# Tuning a helical minibinder against an ArnR1-like protein

The starting design was a 92-residue minibinder with three helices laid against its target, an ArnR1-like winged helix-turn-helix domain-containing protein from Nitrososphaera.

Target sequence: MQKMTAGRRKSKRNKLEIYATILEVIRLGTDRITRISYGVGVPLDRLNVMASDLCSFGLARKMADDEGTRYSITPRGSEFLDTYWKMKGFLEIMGDGEY

Starting binder: EEEEEEEEESEAEIIEAFVALFKEQAKDMDDKEIDELIAALAQLAEKLDKKIKKKKGKDGKGKELAIFIKIIKKMIEAAEPIAKKRKKKKKQ

The predicted pose of the binder on its target:
Amino acid sequence: MQKMTAGRRKSKRNKLEIYATILEVIRLGTDRITRISYGVGVPLDRLNVMASDLCSFGLARKMADDEGTRYSITPRGSEFLDTYWKMKGFLEIMGDGEY
Amino acid sequence: EEEEEEEEESEAEIIEAFVALFKEQAKDMDDKEIDELIAALAQLAEKLDKKIKKKKGKDGKGKELAIFIKIIKKMIEAAEPIAKKRKKKKKQ
């Protein structure tokens, strides 16, 4: 639940960060929509829309099996997520009053 | 040469993904928010340009910085038409 716990930062919730968090939760193995919703902290209706966006941009893949709909990350999604975290980490190291 | 072409194709795909998701974010922003974001991105791009000049070829971080700069510049390019269009509507 606390994968983003570098804290309860005052930073504004932005959509790009939420997309990245969805991909991170999926990459870590959480593939059912309701469980992803808990992991990201976003209402199910909103999560459905954003997961669909990720699929349409090729960053995630929606699949169905005997137990219902599942999400997995694509190679492009994994590379996007790696690049996102590298860039964010670099910006934090530079530390120039981003608050 | 061949590695650079493969890296550029992968790089282009990643830049496109950032730009696509950023455009979704920009749709939710008002005029002031998008103007502030463009200014912040421009400032960030300038800082990174200075860093890349100091680190060129030292430890491979120059390539990562170059990718970040391209992403940021493409985000600015995507946001400017949206901001311009909104300003044009306000003047009517």

Helix 1 of the binder made most of the contacts, running from the target's R76 and E79 across a hydrophobic patch around F57 and F80 to K15. Helices 2 and 3 met the target's last helix, from K86 to M94.

Every verdict on binding here came from a computed assessment of a predicted structure, with nothing measured. Each round mutated the binder and compared it with the baseline, the best design up to that point.

## Round 1: E13P

E13P left predicted binding about the same. In helix 1, the binder's E13 had rested against the target's R76 and formed a salt bridge with it. Proline kept the packing but had no charge to offer, suggesting that the salt bridge contributed little. The starting design stayed as the baseline.

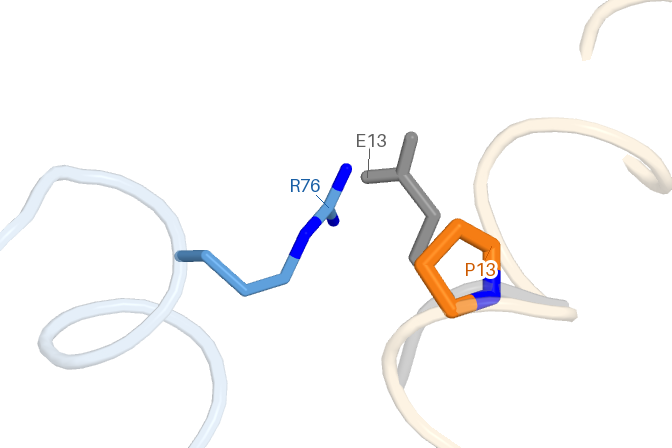
E13P beside the target's R76, with the old side chain in gray, the new one in orange and target residues in blue. Each close-up shows one of several predicted models, with close polar atoms joined by dashes; some don't hold up in repeat predictions, and the text doesn't count them.

## Round 2: I14T and A26L

Together, I14T and A26L made a better predicted binder, and both were carried forward. Both sat in helix 1. I14 had touched the target's E79, F80 and T83, whereas the smaller, more polar threonine met only T83. Position 26 had no steady target contact as alanine or leucine. The contacts did not explain the gain, and neither mutation could be credited separately.

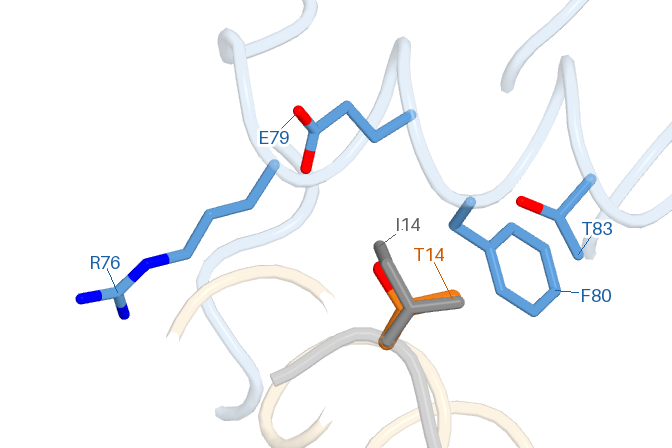
I14T with the target's R76, E79, F80 and T83.

## Round 3: L21W and K51P

The variant with L21W and K51P was expected to be a far weaker binder, and was dropped. In helix 1, L21 had nestled among the target's L16, Y19, L54, F57, L59 and F80, while K51 in helix 2 lay against F90 and M94. The variant could not be placed reliably on the target. Tryptophan may have overfilled the pocket, and proline may have disrupted helix 2, but the pairing left the cause open.

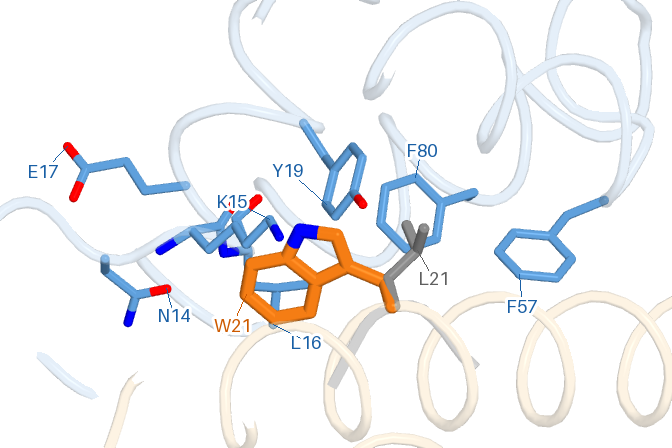
L21W laid onto the earlier design's pose, near the target's L16, Y19, F57 and F80.

## Round 4: L37E

L37E gave a better predicted binder and joined the baseline. Neither side chain at this helix 2 position made steady contact with the target in this comparison, although the binder's A17 gained contact with the target's F80. Glutamate may have suited a water-facing position better than leucine, or subtly shifted how the binder sat.

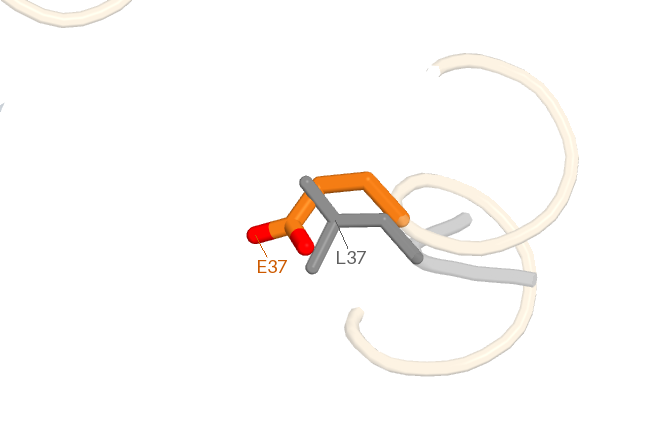
L37E, with no target residue close enough to be drawn.

## Round 5: S10H and I71M

Combining S10H with I71M produced a poorer predicted binder, so neither was kept. In helix 1, S10 had formed a hydrogen bond with the target's E79, which the bulkier histidine only grazed. In helix 3, isoleucine and methionine at position 71 both packed against the target's M87. The lost hydrogen bond was the visible difference, but histidine's bulk or methionine's flexibility could also have been responsible.

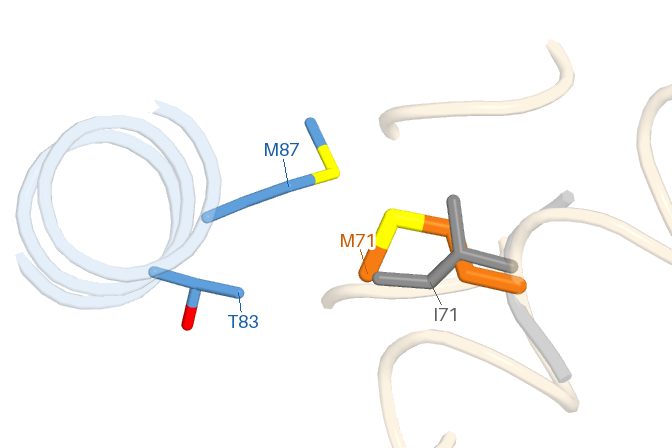
I71M next to the target's T83 and M87.

## Round 6: E13P

Tried on the updated baseline, E13P again made an equally good predicted binder. Proline still leaned on the target's R76 without the salt bridge, and this time the binder's S10 also lost its hydrogen bond to E79. Both polar links seemed dispensable. The baseline kept E13.

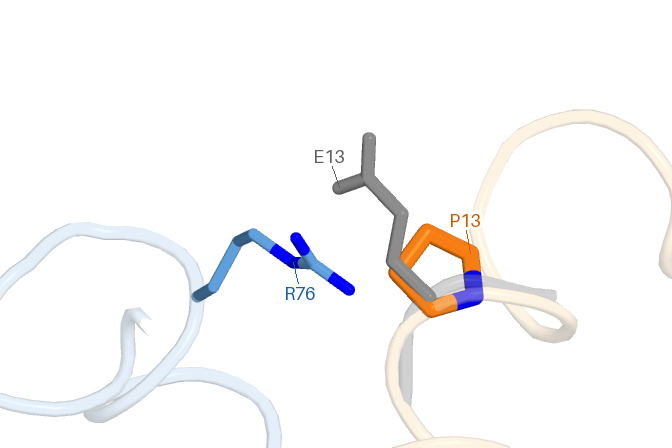
E13P and the target's R76.

## Round 7: K51V

With K51V, expected binding strength hardly moved. The binder's lysine had lain against the target's F90, while the shorter valine only brushed F90 and M94. A more hydrophobic side chain brought no apparent benefit, perhaps because it had so little reach. K51 stayed.

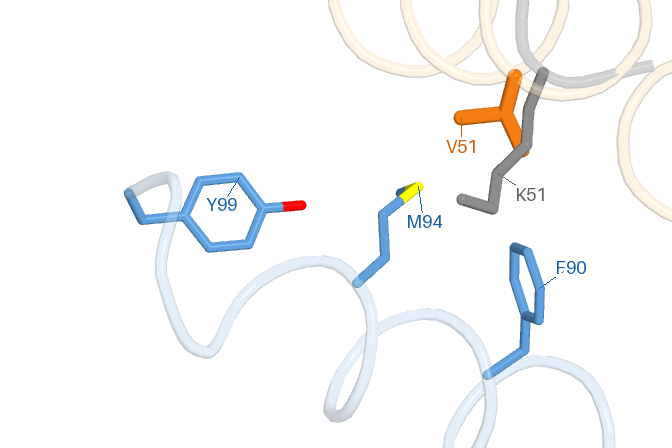
K51V near the target's F90, M94 and Y99.

## Round 8: L21V and F68D

L21V plus F68D yielded a much poorer predicted binder and was set aside. Valine at 21 still touched the target's L16, Y19, F57 and F80, but no longer reached L54 or L59. In helix 3, F68 had covered the target's K86, M87 and F90; aspartate retained only M87. The binder's E24 also lost contact with Y19, and its L48 with M94.

Two hydrophobic contact regions had thinned at once, and a charge now sat beside a nonpolar surface. Either mutation could plausibly have hurt.

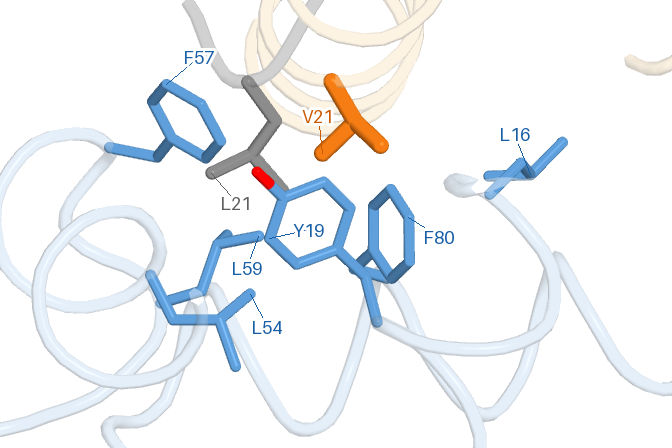
L21V among the target's L16, Y19, L54, F57, L59 and F80.

## Round 9: L21V

On its own, L21V was expected to be a weaker binder, and the baseline kept its leucine. Valine again missed the target's L54 and L59. Being a carbon shorter and branched nearer the backbone, it probably underfilled the pocket. The decline was milder than in round 8, implying that F68D had added damage there.

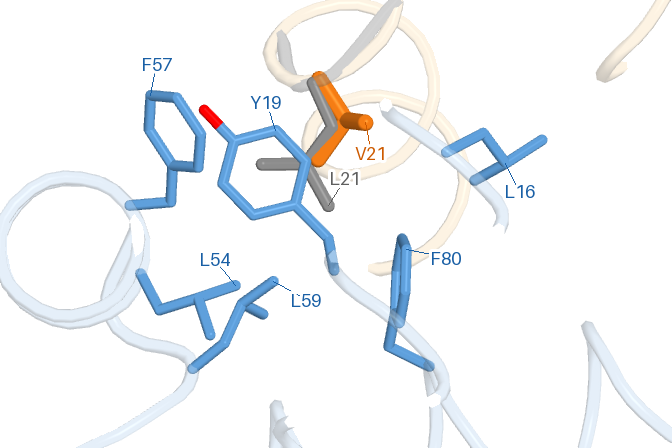
L21V alone, surrounded by the target's L16, Y19, L54, F57, L59 and F80.

## Round 10: L21K

L21K was a far poorer predicted binder and went no further. Where leucine had settled among the target's aromatic and aliphatic side chains, the lysine variant had no trustworthy pose. Lysine had the length, but burying its charge there would likely be costly. Taken with the valine and tryptophan variants, this suggested a pocket selective for both size and hydrophobicity.

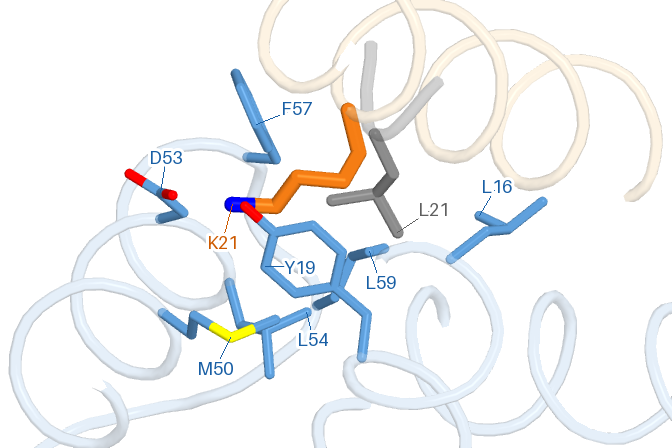
L21K laid onto the earlier design's pose, near the target's L16, Y19, D53, L54, F57 and L59.

## Round 11: E13D

Predicted binding was essentially unchanged by E13D. Aspartate, though shorter than glutamate, preserved both the packing and the salt bridge with the target's R76. Since uncharged proline had done about as well, the position looked permissive. The baseline did not change.

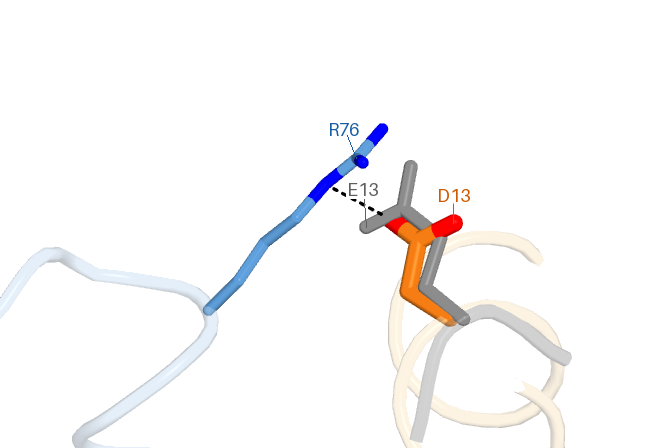
E13D alongside the target's R76.

## Round 12: K51Y

The K51Y variant was expected to bind about as strongly as the baseline and was not adopted. Tyrosine rested on the target's F90, as lysine had. Elsewhere, the binder's Q25 gained a hydrogen bond to the backbone of the target's K15, while F68 lost touch with F90. Those shifts may have offset each other; an aromatic ring at 51 offered no net advantage.

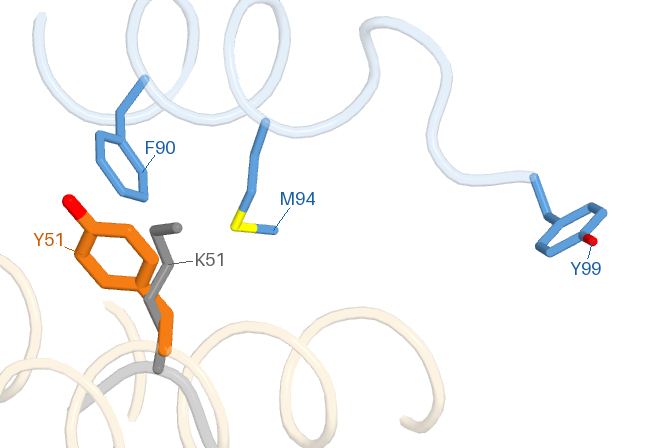
K51Y with the target's F90, M94 and Y99.

## Round 13: S10P

S10P made neither a better nor a poorer predicted binder, so serine remained. Proline gave up the hydrogen bond to the target's E79 and made no steady contact in its place. Helices often tolerate proline at their start, which may have applied here. Losing that hydrogen bond now looked unlikely to explain round 5 by itself.

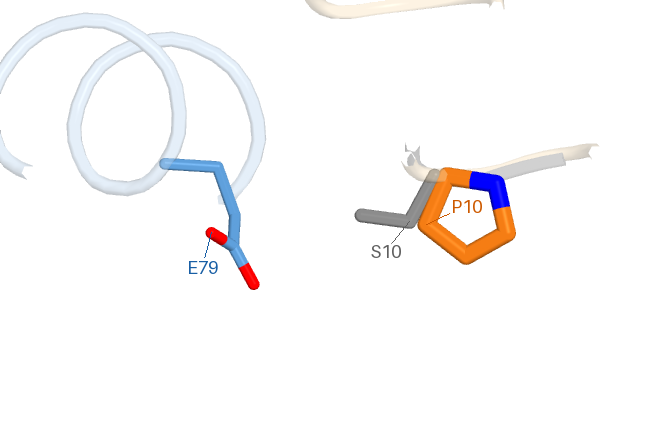
S10P near the target's E79.

## Round 14: K58D

Expected binding held level with K58D, which was not carried forward. This charge reversal lay in a binder loop, where neither residue had steady contact with the target. The hydrogen bond from the binder's S10 to E79 disappeared, once more without an evident penalty.

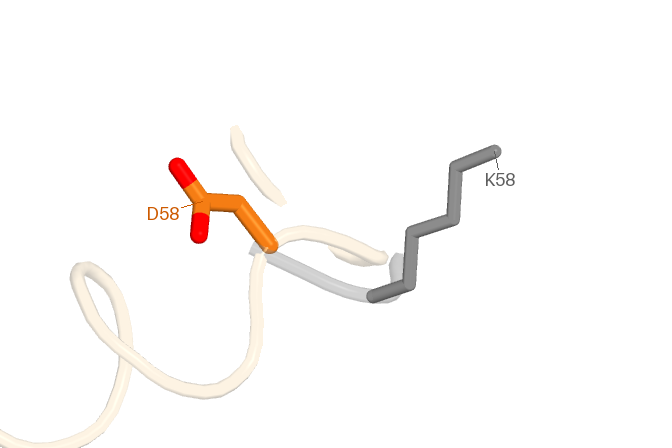
K58D, with no target residue near enough to show.

## Round 15: E1S

The E1S variant was expected to be a stronger binder and became the baseline. It removed a negatively charged side chain from the binder's acidic N-terminus. Neither glutamate nor serine steadily touched the target, so the contacts offered no explanation.

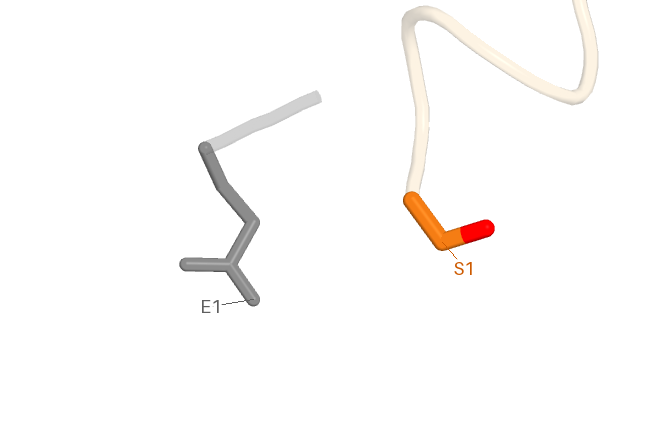
E1S, with the old binder laid onto the new pose and no target residue close enough to be drawn.

## Round 16: G60A

G60A was a comparable predicted binder, and glycine was retained. Alanine generally favors a helix more than glycine does, but at this helix 3 position neither made steady target contact. Any added stability did not show in the outcome.

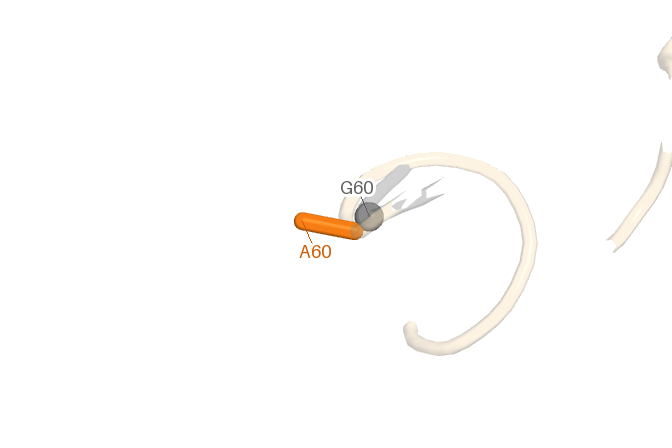
G60A, with no target residue within drawing range.

## What this target wants

The best design came from round 15. It carried E1S, I14T, A26L and L37E, and was a far better predicted binder than the start.

Final binder: SEEEEEEEESEAETIEAFVALFKEQLKDMDDKEIDEEIAALAQLAEKLDKKIKKKKGKDGKGKELAIFIKIIKKMIEAAEPIAKKRKKKKKQ

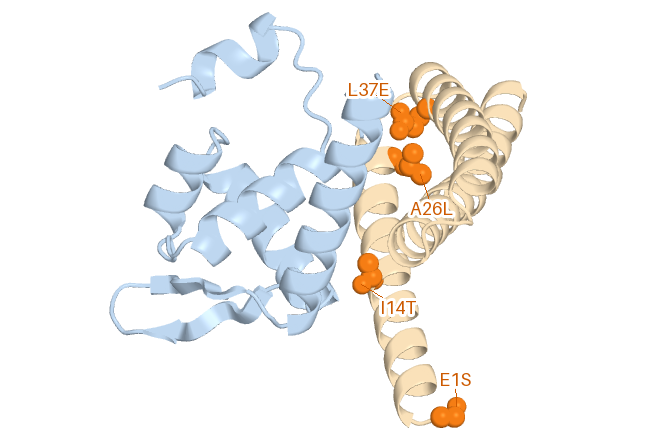
The final complex, with the target in pale blue, the binder in pale orange and side chains that differ from the start as orange spheres.

The final interface was confidently modelled. In it, the binder's E37 formed a hydrogen bond with the target's Y99, a contact not seen when that mutation first appeared.

Above all, the predictions favored leucine at binder position 21, filling the pocket lined by the target's L16, Y19, L54, F57, L59 and F80. They also appeared to favor a large hydrophobic residue at 68, against M87 and F90, though that position was never changed alone.

Other binder contacts persisted but went untested. F18 lay on the target's F80, T83, Y84 and M87, and L44, L48 and L65 covered F90, L91 and M94 between them. Q25 bonded to the backbone of L16, while D28 and E64 formed salt bridges with K15 and K86, respectively.

Binder positions 10, 13 and 51 tolerated varied side chains without improving. The gains came with a smaller polar residue at 14, paired with leucine at 26, and with changes at 1 and 37 whose mechanisms remained unclear. The predictions argued against shrinking or charging position 21, and probably against an acid at 68. They also disfavored L21W with K51P and S10H with I71M, each tested only as a pair.